An arginine sits on a helix of our target, next to a stretch of beta strand, and our starting nanobody gathers its side chains around it. The target is an Lrp/AsnC family transcriptional regulator from Streptomyces. Every structure and outcome here is a model's prediction, plausible but untested by experiment.

Here is the target: MIRGYTAVIEDSRAGMLQAFIEIRLLGATDSDEIEGIAESIPEIEESHSIAGTSDALLKLRVRDVKHLQQVINAVRRTGKVEGTKTFIIMNTWTRATARAGTP

And here is the starting nanobody, numbered sequentially like the target: QVKLQESGGGLVQPGGSLRLSCASSVPIRPFNEQGWYRQAPGKQRELVAGIDPNGLIIYADSVKGRFTISRDDAKNTVFLQMNSLTTEDTAVYYCNASYEKKLEQRDYWGQGTQVTVSS

Modelled complex:
Amino acid sequence: MIRGYTAVIEDSRAGMLQAFIEIRLLGATDSDEIEGIAESIPEIEESHSIAGTSDALLKLRVRDVKHLQQVINAVRRTGKVEGTKTFIIMNTWTRATARAGTP
Amino acid sequence: QVKLQESGGGLVQPGGSLRLSCASSVPIRPFNEQGWYRQAPGKQRELVAGIDPNGLIIYADSVKGRFTISRDDAKNTVFLQMNSLTTEDTAVYYCNASYEKKLEQRDYWGQGTQVTVSS
């Protein structure tokens, strides 16, 4: 059986920072508002609605810590947010999936 | 623990002026940003003006040149001077303060003050 390999390329090259912003929305703000927040902020690459004490997890890419602070402020300035918590991604591991070979 | 109280709202004719005040129960210098937001009936809350402790100020395009945000650290108060008011400025105005520590940010909001511009 012959198996192939898949290369995984990490996006943190060239000094870019990646982070998650965990969001708690104000009061009765509709969860559909999360996508609107993400669309308004180009640095946001993914928007995840989550279950628990918080409402969303946003994944973003920025140049540095100052740029990260600007994005956090942009999220807050939508006026829809009660609070945020930010996690800077220090490293990423991804499971490579071996391709099933042909006999 | 942090309480924000707006005052200065009311009824005013078009072209008139109002000054909003936001008193904080705690010192305002530690906040990352303070600001004013507004919400008209049937509309989403929007930023009007923001100010940080370094004096960096932002305004919504619709209010530039007419509104001025300022702060008085000794009185723990942020102000919004609103000149040349139009009926489109009618909204509930909310004071906001943002505090950040160790990448955790929390926003505090006042109860709002009504501004009505009507002839």

That arginine is the target's Arg76. The binder's Glu33, in CDR1, forms salt bridges with it and its neighbour Arg77, while Asn96, Ser98, Gln105 and Asp107 reach it from CDR3. CDR3 also runs along the target's strand, with binder residues 103, 105 and 107 pairing backbone to backbone with Thr86, Thr84 and Glu82. We make each swap on the best design so far, which I'll call the working design.

Trial 1 is E104D, in CDR3, and it ranks worse. The binder's Glu104 lies against the target's Lys85. Aspartate keeps the charge but is a carbon shorter, and with it the binder can't be placed reliably, so we have no new contacts to compare.

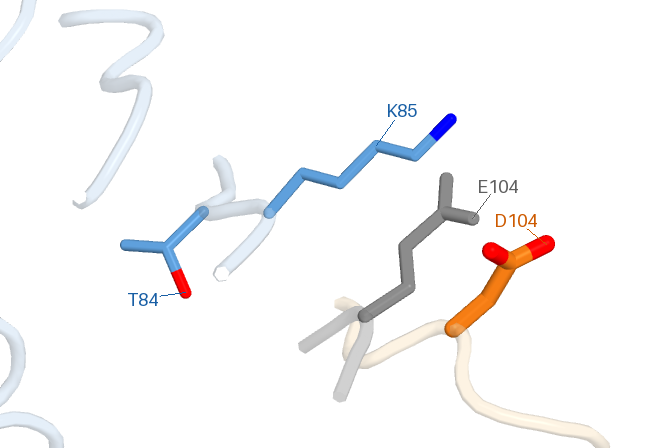
E104D laid onto the earlier design's pose, with the old side chain gray, the new one orange, and the target's Thr84 and Lys85 blue. Only one of the repeated predictions is pictured each time, with dashes for its possible hydrogen bonds; the text counts only contacts that most of the models share.

In trial 2, the CDR3 swap D107L, computed binding goes up. The salt bridge to the target's Arg76 is gone, but leucine still rests against that arginine, adds side-chain contact with Val81 and Glu82, and keeps the backbone bond to Glu82. The binder's Gln105 also gains a hydrogen bond to Arg76. A snug nonpolar fit seems to be worth more here than the charge. Leu107 joins the working design.

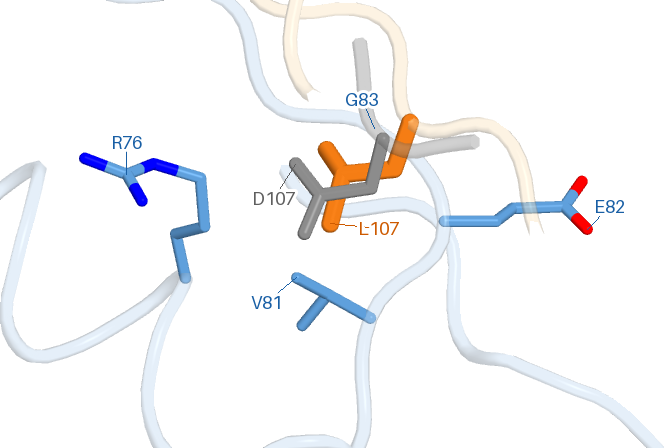
D107L beside the target's Arg76, Val81, Glu82 and Gly83.

Trial 3 combines E104D, R106S and L107Y, and ranks far worse. Beforehand, the binder's Glu104 meets the target's Lys85, its Arg106 only grazes Glu82, and its Leu107 has the fit we just saw. Afterwards there is no dependable structure of the complex, and we can't divide the blame.

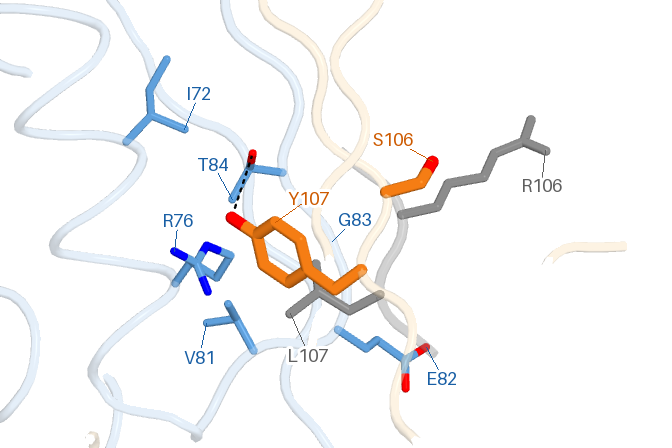
L107Y and R106S, with the target's Ile72, Arg76 and Val81 through Thr84.

Trial 4, E104L, is predicted to be severely damaging. Leucine replaces an acid beside the target's Lys85, and the binder's position becomes uncertain. A negative charge near that lysine may matter, even though the original contact isn't a salt bridge.

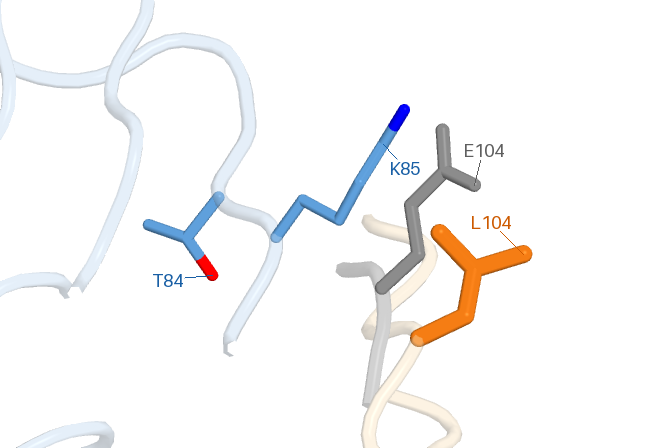
E104L near the target's Thr84 and Lys85.

For trial 5 we take E100L, L103E and L107Q together, and the predicted effect is strongly negative. These CDR3 swaps remove a hydrogen-bond partner for the target's Gln69, put a charge where leucine touched its Thr86 and Ile88, and make the residue against its Val81 polar. Any of them could hurt, and no trustworthy pose emerges to tell us which.

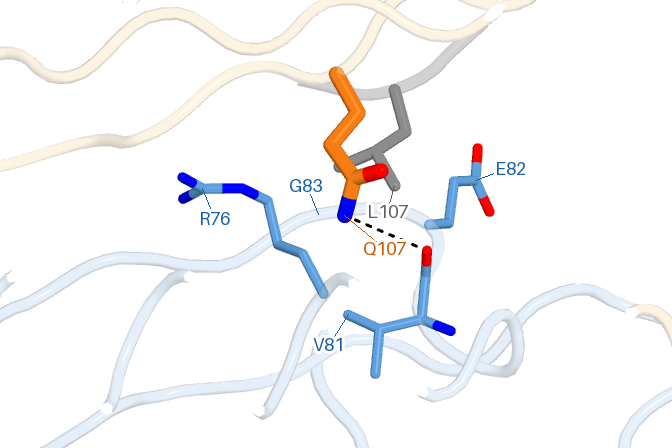
L107Q with the target's Arg76, Val81, Glu82 and Gly83.

Trial 6 brings I58Y, E100I and K102R, and computed binding drops sharply. In the working design, Ile58 of CDR2 leans on the target's Arg77, Glu100 bonds to the target's Gln69, and Lys102 has no lasting partner. The variant finds no convincing placement, so the cause stays open.

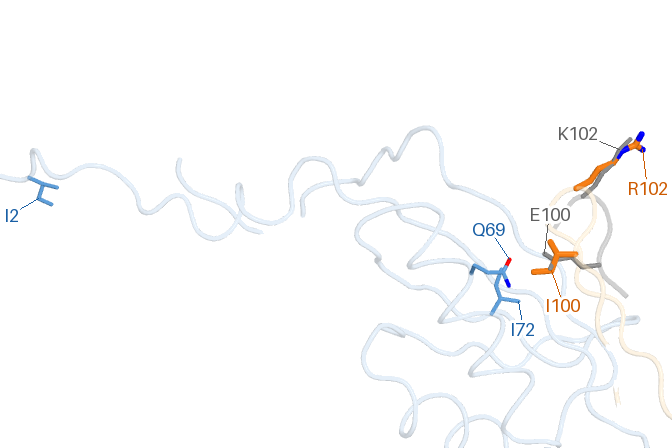
E100I and K102R, with the target's Ile2, Gln69 and Ile72.

Trial 7 is L103S alone, and it ranks much worse. The binder's Leu103 pairs its backbone with the target's Thr86 and lays its side chain across Thr86 and Ile88. Serine could in principle make the same backbone bond, yet the complex no longer takes a clear shape. I infer that the nonpolar side chain helps hold this end of the pairing.

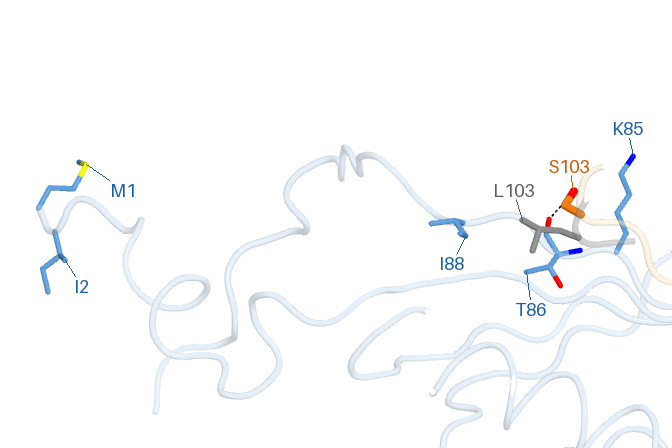
L103S among the target's Met1, Ile2, Lys85, Thr86 and Ile88.

Trial 8, with I58Q, S98W and Q105H, is predicted to be tolerated, ranking about the same. Gln58 hardly reaches the target's Arg77, and Trp98 sits against Arg76 as serine did. His105 keeps the contact with the target's Ile72 and the backbone bond to Thr84, but lets go of Arg76. Elsewhere, among other shifts, the binder's Glu33 loses its bridge to Arg77, while its Trp109 gains a bond to the backbone of Val81. Gains and losses may cancel, and the working design stays put.

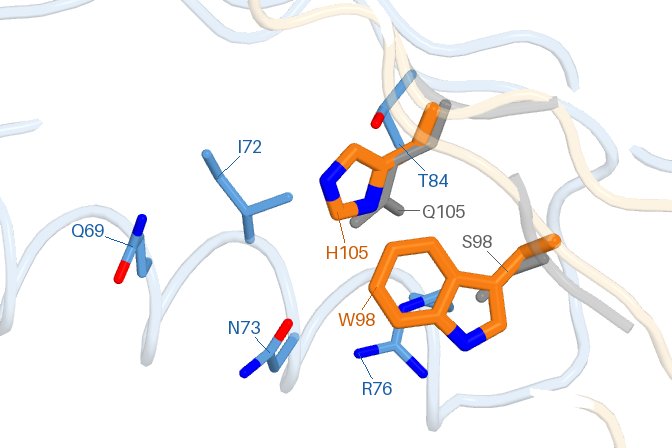
Q105H and S98W, with the target's Gln69, Ile72, Asn73, Arg76 and Thr84.

With Q105S, trial 9, the predicted effect is positive. Glutamine reached over to the target's helix, touching Ile72 and hydrogen bonding to Arg76. Serine gives that up, keeps the backbone pairing with the target's Thr84, and adds a side-chain hydrogen bond to the same threonine. A short hydroxyl side chain plausibly reinforces the strand pairing. We carry Ser105 forward with Leu107.

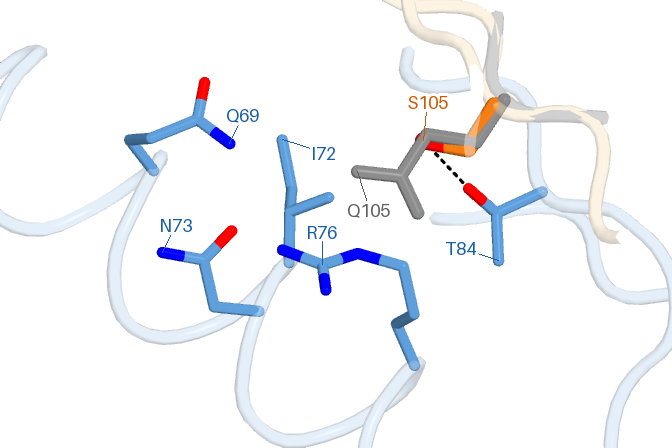
Q105S with the target's Gln69, Ile72, Asn73, Arg76 and Thr84.

Trial 10 makes S98T, L103R and S105N, and ranks far below the working design. The old residues touched the target at Arg76, at Thr86 and Ile88, and at Thr84, respectively, and the new ones can't be located with confidence. Losing Leu103 is a reasonable suspect after trial 7, but it isn't isolated here.

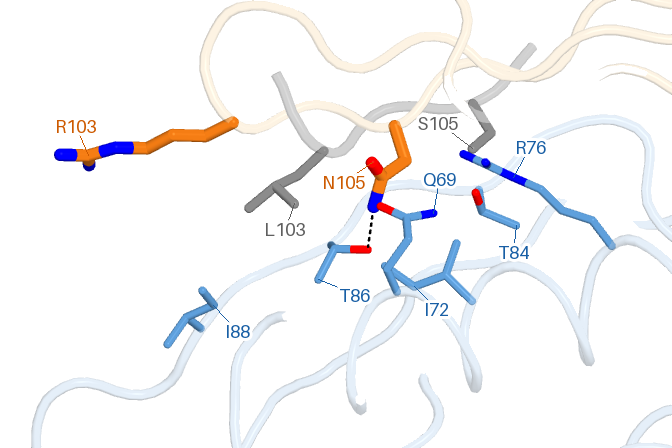
S105N and L103R, with the target's Gln69, Ile72, Arg76, Thr84, Thr86 and Ile88.

Trial 11 is E100Q, and computed binding is essentially unchanged. The amide hydrogen bonds to the target's Gln69 just as the acid did, which suggests that this contact needs no charge. The working design keeps Glu100.

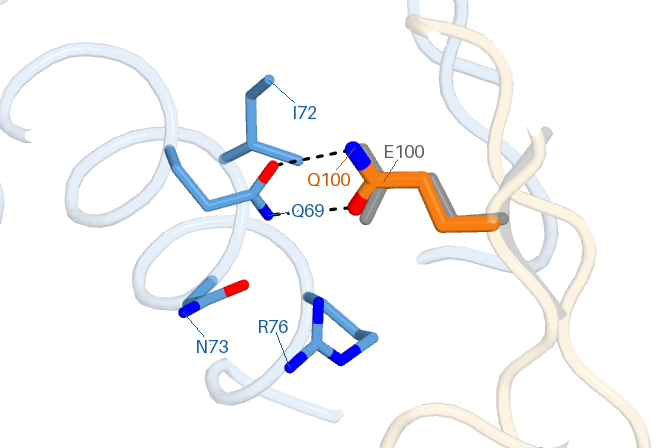
E100Q near the target's Gln69, Ile72, Asn73 and Arg76.

In trial 12, E33W is predicted to be very damaging. Tryptophan lies against the target's Arg76 and Arg77, but the salt bridges that glutamate made with them are gone. Aromatic rings can be good partners for arginine, yet here they appear to be a poor substitute for a negative charge.

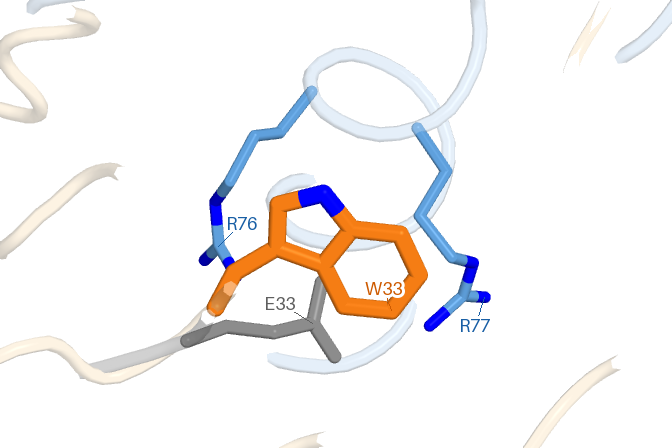
E33W beside the target's Arg76 and Arg77.

Trial 13 groups E33P, I58S and L107S, and computed binding falls steeply. Together they remove the acid that bridged the target's arginines and shrink the nonpolar side chains against Arg77 and Arg76. No reliable arrangement remains, and we can't assign each swap its share.

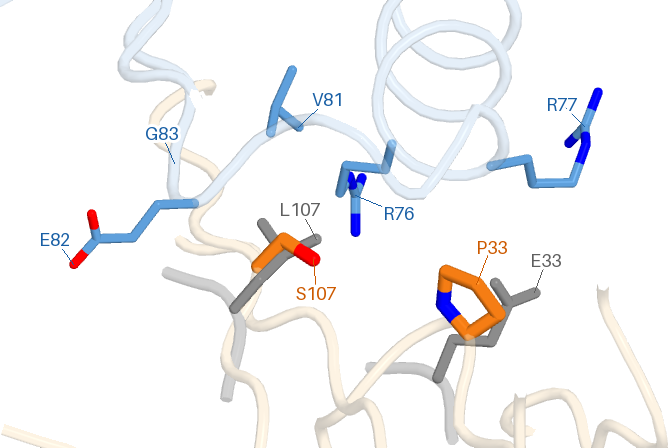
L107S and E33P, with the target's Arg76, Arg77, Val81, Glu82 and Gly83.

Trial 14 returns to E104D, now alongside Ser105 and Leu107, and it ranks worse. Aspartate still touches the target's Lys85 and adds a hydrogen bond to the backbone of Thr86. Next door, the binder's Leu103 trades the target's Ile88 for Ile72, and its backbone pairing with Thr86 gives way to a different hydrogen bond. The binder's Glu33 also stops nestling against Arg76. Those shifts may cost more than the new bonds return.

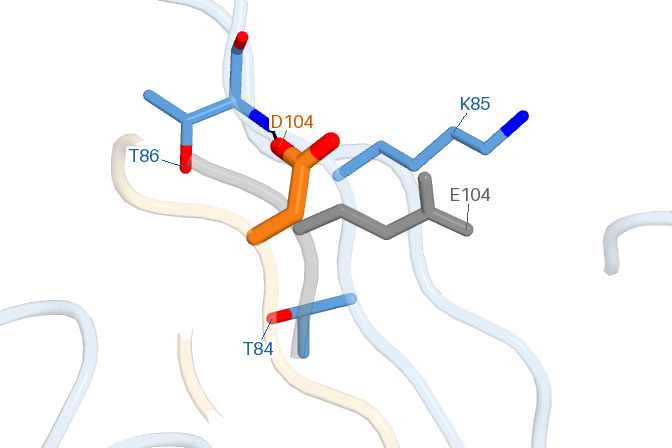
E104D with the target's Thr84, Lys85 and Thr86.

For trial 15, E33D, the predicted effect is negative. Aspartate keeps the salt bridges to the target's Arg76 and Arg77 but loses glutamate's close fit against Arg76. New contacts, from the binder's Glu100 to Arg76 and its Arg45 to Leu26, don't rescue it. The loss is milder than with tryptophan, so charge seems to come first and reach second.

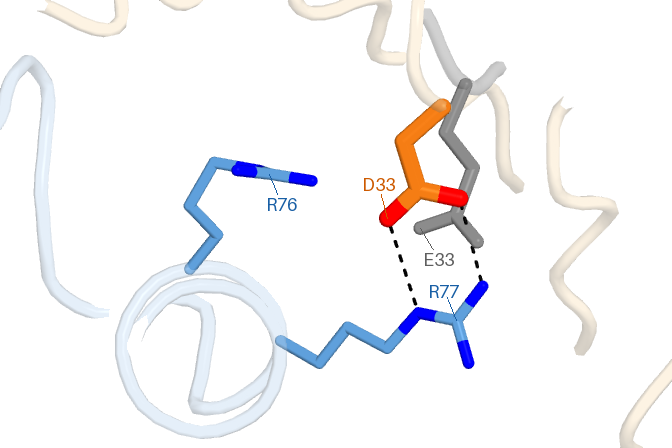
E33D beside the target's Arg76 and Arg77.

Trial 16 repeats E104L on the present working design, and it ranks far worse. This time we can see leucine resting on the target's Lys85, as glutamate did, while the binder's Glu33 loses its close fit against Arg76. The contacts hardly explain so large a drop, though the missing negative charge might.

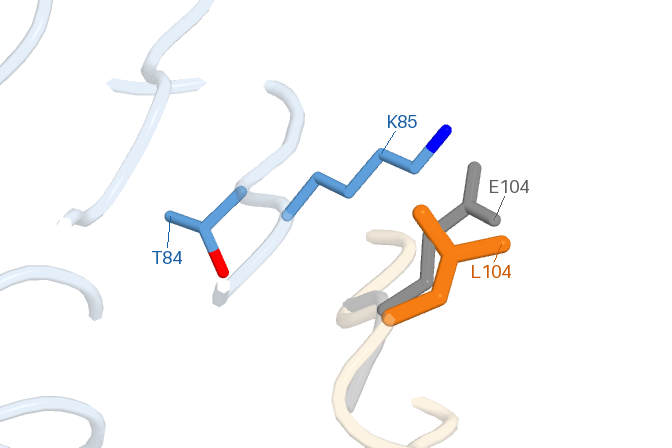
E104L with the target's Thr84 and Lys85.

Trial 17 takes L107Y by itself, and computed binding goes down a long way. Tyrosine keeps leucine's contacts, extends to the target's Gly83 and Thr84, and hydrogen bonds to Thr84. The binder's Tyr37 gains a bond to Arg76 too. Nothing in those contacts accounts for the loss, though the ring may be too bulky for this spot.

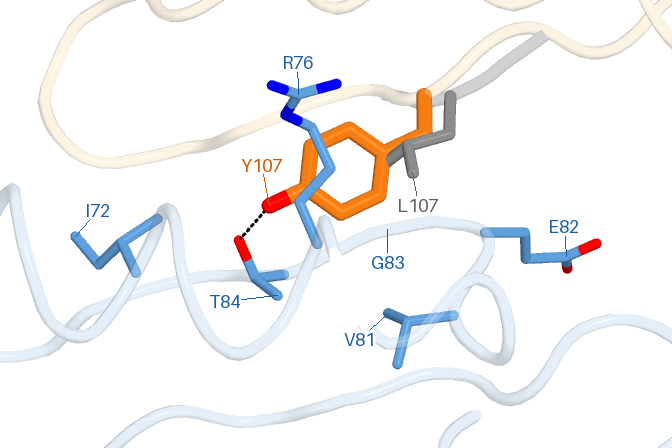
L107Y among the target's Ile72, Arg76 and Val81 through Thr84.

Trial 18 combines I57T, E100Q and E104D, and is predicted to be advantageous. Position 57, in CDR2, has no persistent target contact before or after. Gln100 keeps the bond to the target's Gln69, and Asp104 stays on Lys85 while adding its bond to the backbone of Thr86. The binder's Leu103 again changes its bond to Thr86 and gains Ile72, but now holds on to Ile88. That difference may matter, but the contacts don't say why it arises. Alone, E100Q is neutral, E104D is unfavorable and I57T is untested, so the credit belongs to the set, and we keep all three.

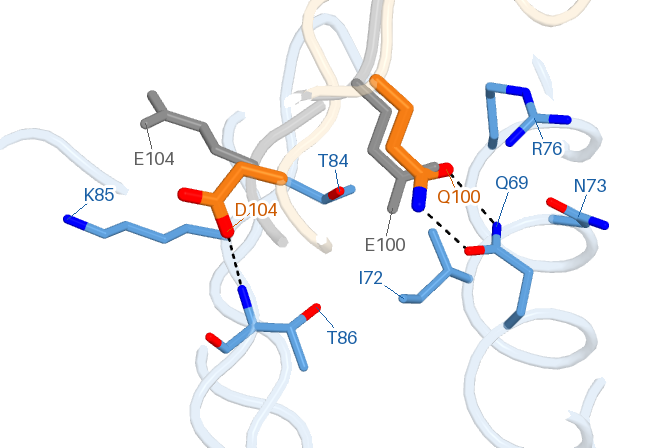
E100Q and E104D, with the target's Gln69, Ile72, Asn73, Arg76 and Thr84 through Thr86.

So the best design overall carries I57T, E100Q, E104D, Q105S and D107L. It ranks far better than the start, and its interface is predicted with moderate confidence.

Here is its sequence: QVKLQESGGGLVQPGGSLRLSCASSVPIRPFNEQGWYRQAPGKQRELVAGIDPNGLTIYADSVKGRFTISRDDAKNTVFLQMNSLTTEDTAVYYCNASYQKKLDSRLYWGQGTQVTVSS

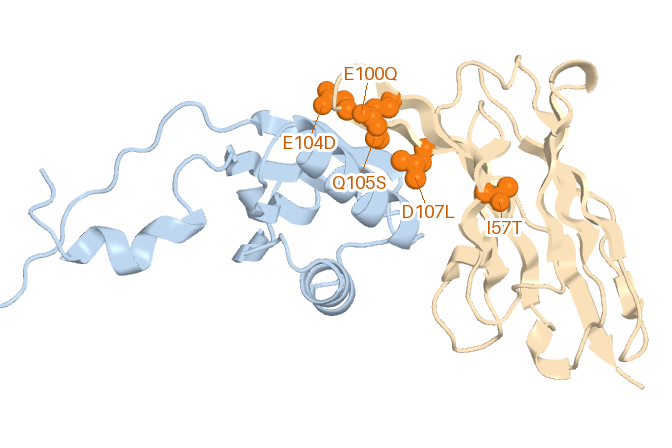
The whole final complex, with the target pale blue, the binder pale orange, and side chains that differ from the start as orange spheres.

What, then, does this target want from a binder? At its helix, the predictions favor an acid at binder position 33 to bridge Arg76 and Arg77, with glutamate ahead of aspartate. Around that, the binder's Ser98 meets Arg76, its Tyr37, Leu47 and Ile58 line Arg77, and its Trp109 covers Leu26 and Gly79, though none of these is tested alone. At binder position 100, either glutamate or glutamine supplies a hydrogen bond to Gln69.

Along the target's strand, they favor a CDR3 that pairs through its backbone and has side chains sized to fit. That means leucine at 103 against Thr86 and Ile88, serine at 105 bonding to Thr84, and leucine at 107 against Arg76, Val81 and Glu82. Position 104 does best with an acid beside the target's Lys85, and aspartate comes out ahead only in company with Thr57 and Gln100.

The predictions argue against trading the acid at 33 or 104 for a hydrophobic residue, cutting Leu103 down to serine, or enlarging Leu107 to tyrosine. And they caution us against judging a swap by its contacts alone: at position 107, giving up a salt bridge improves computed binding, while a larger residue that touches more of the target makes it much worse.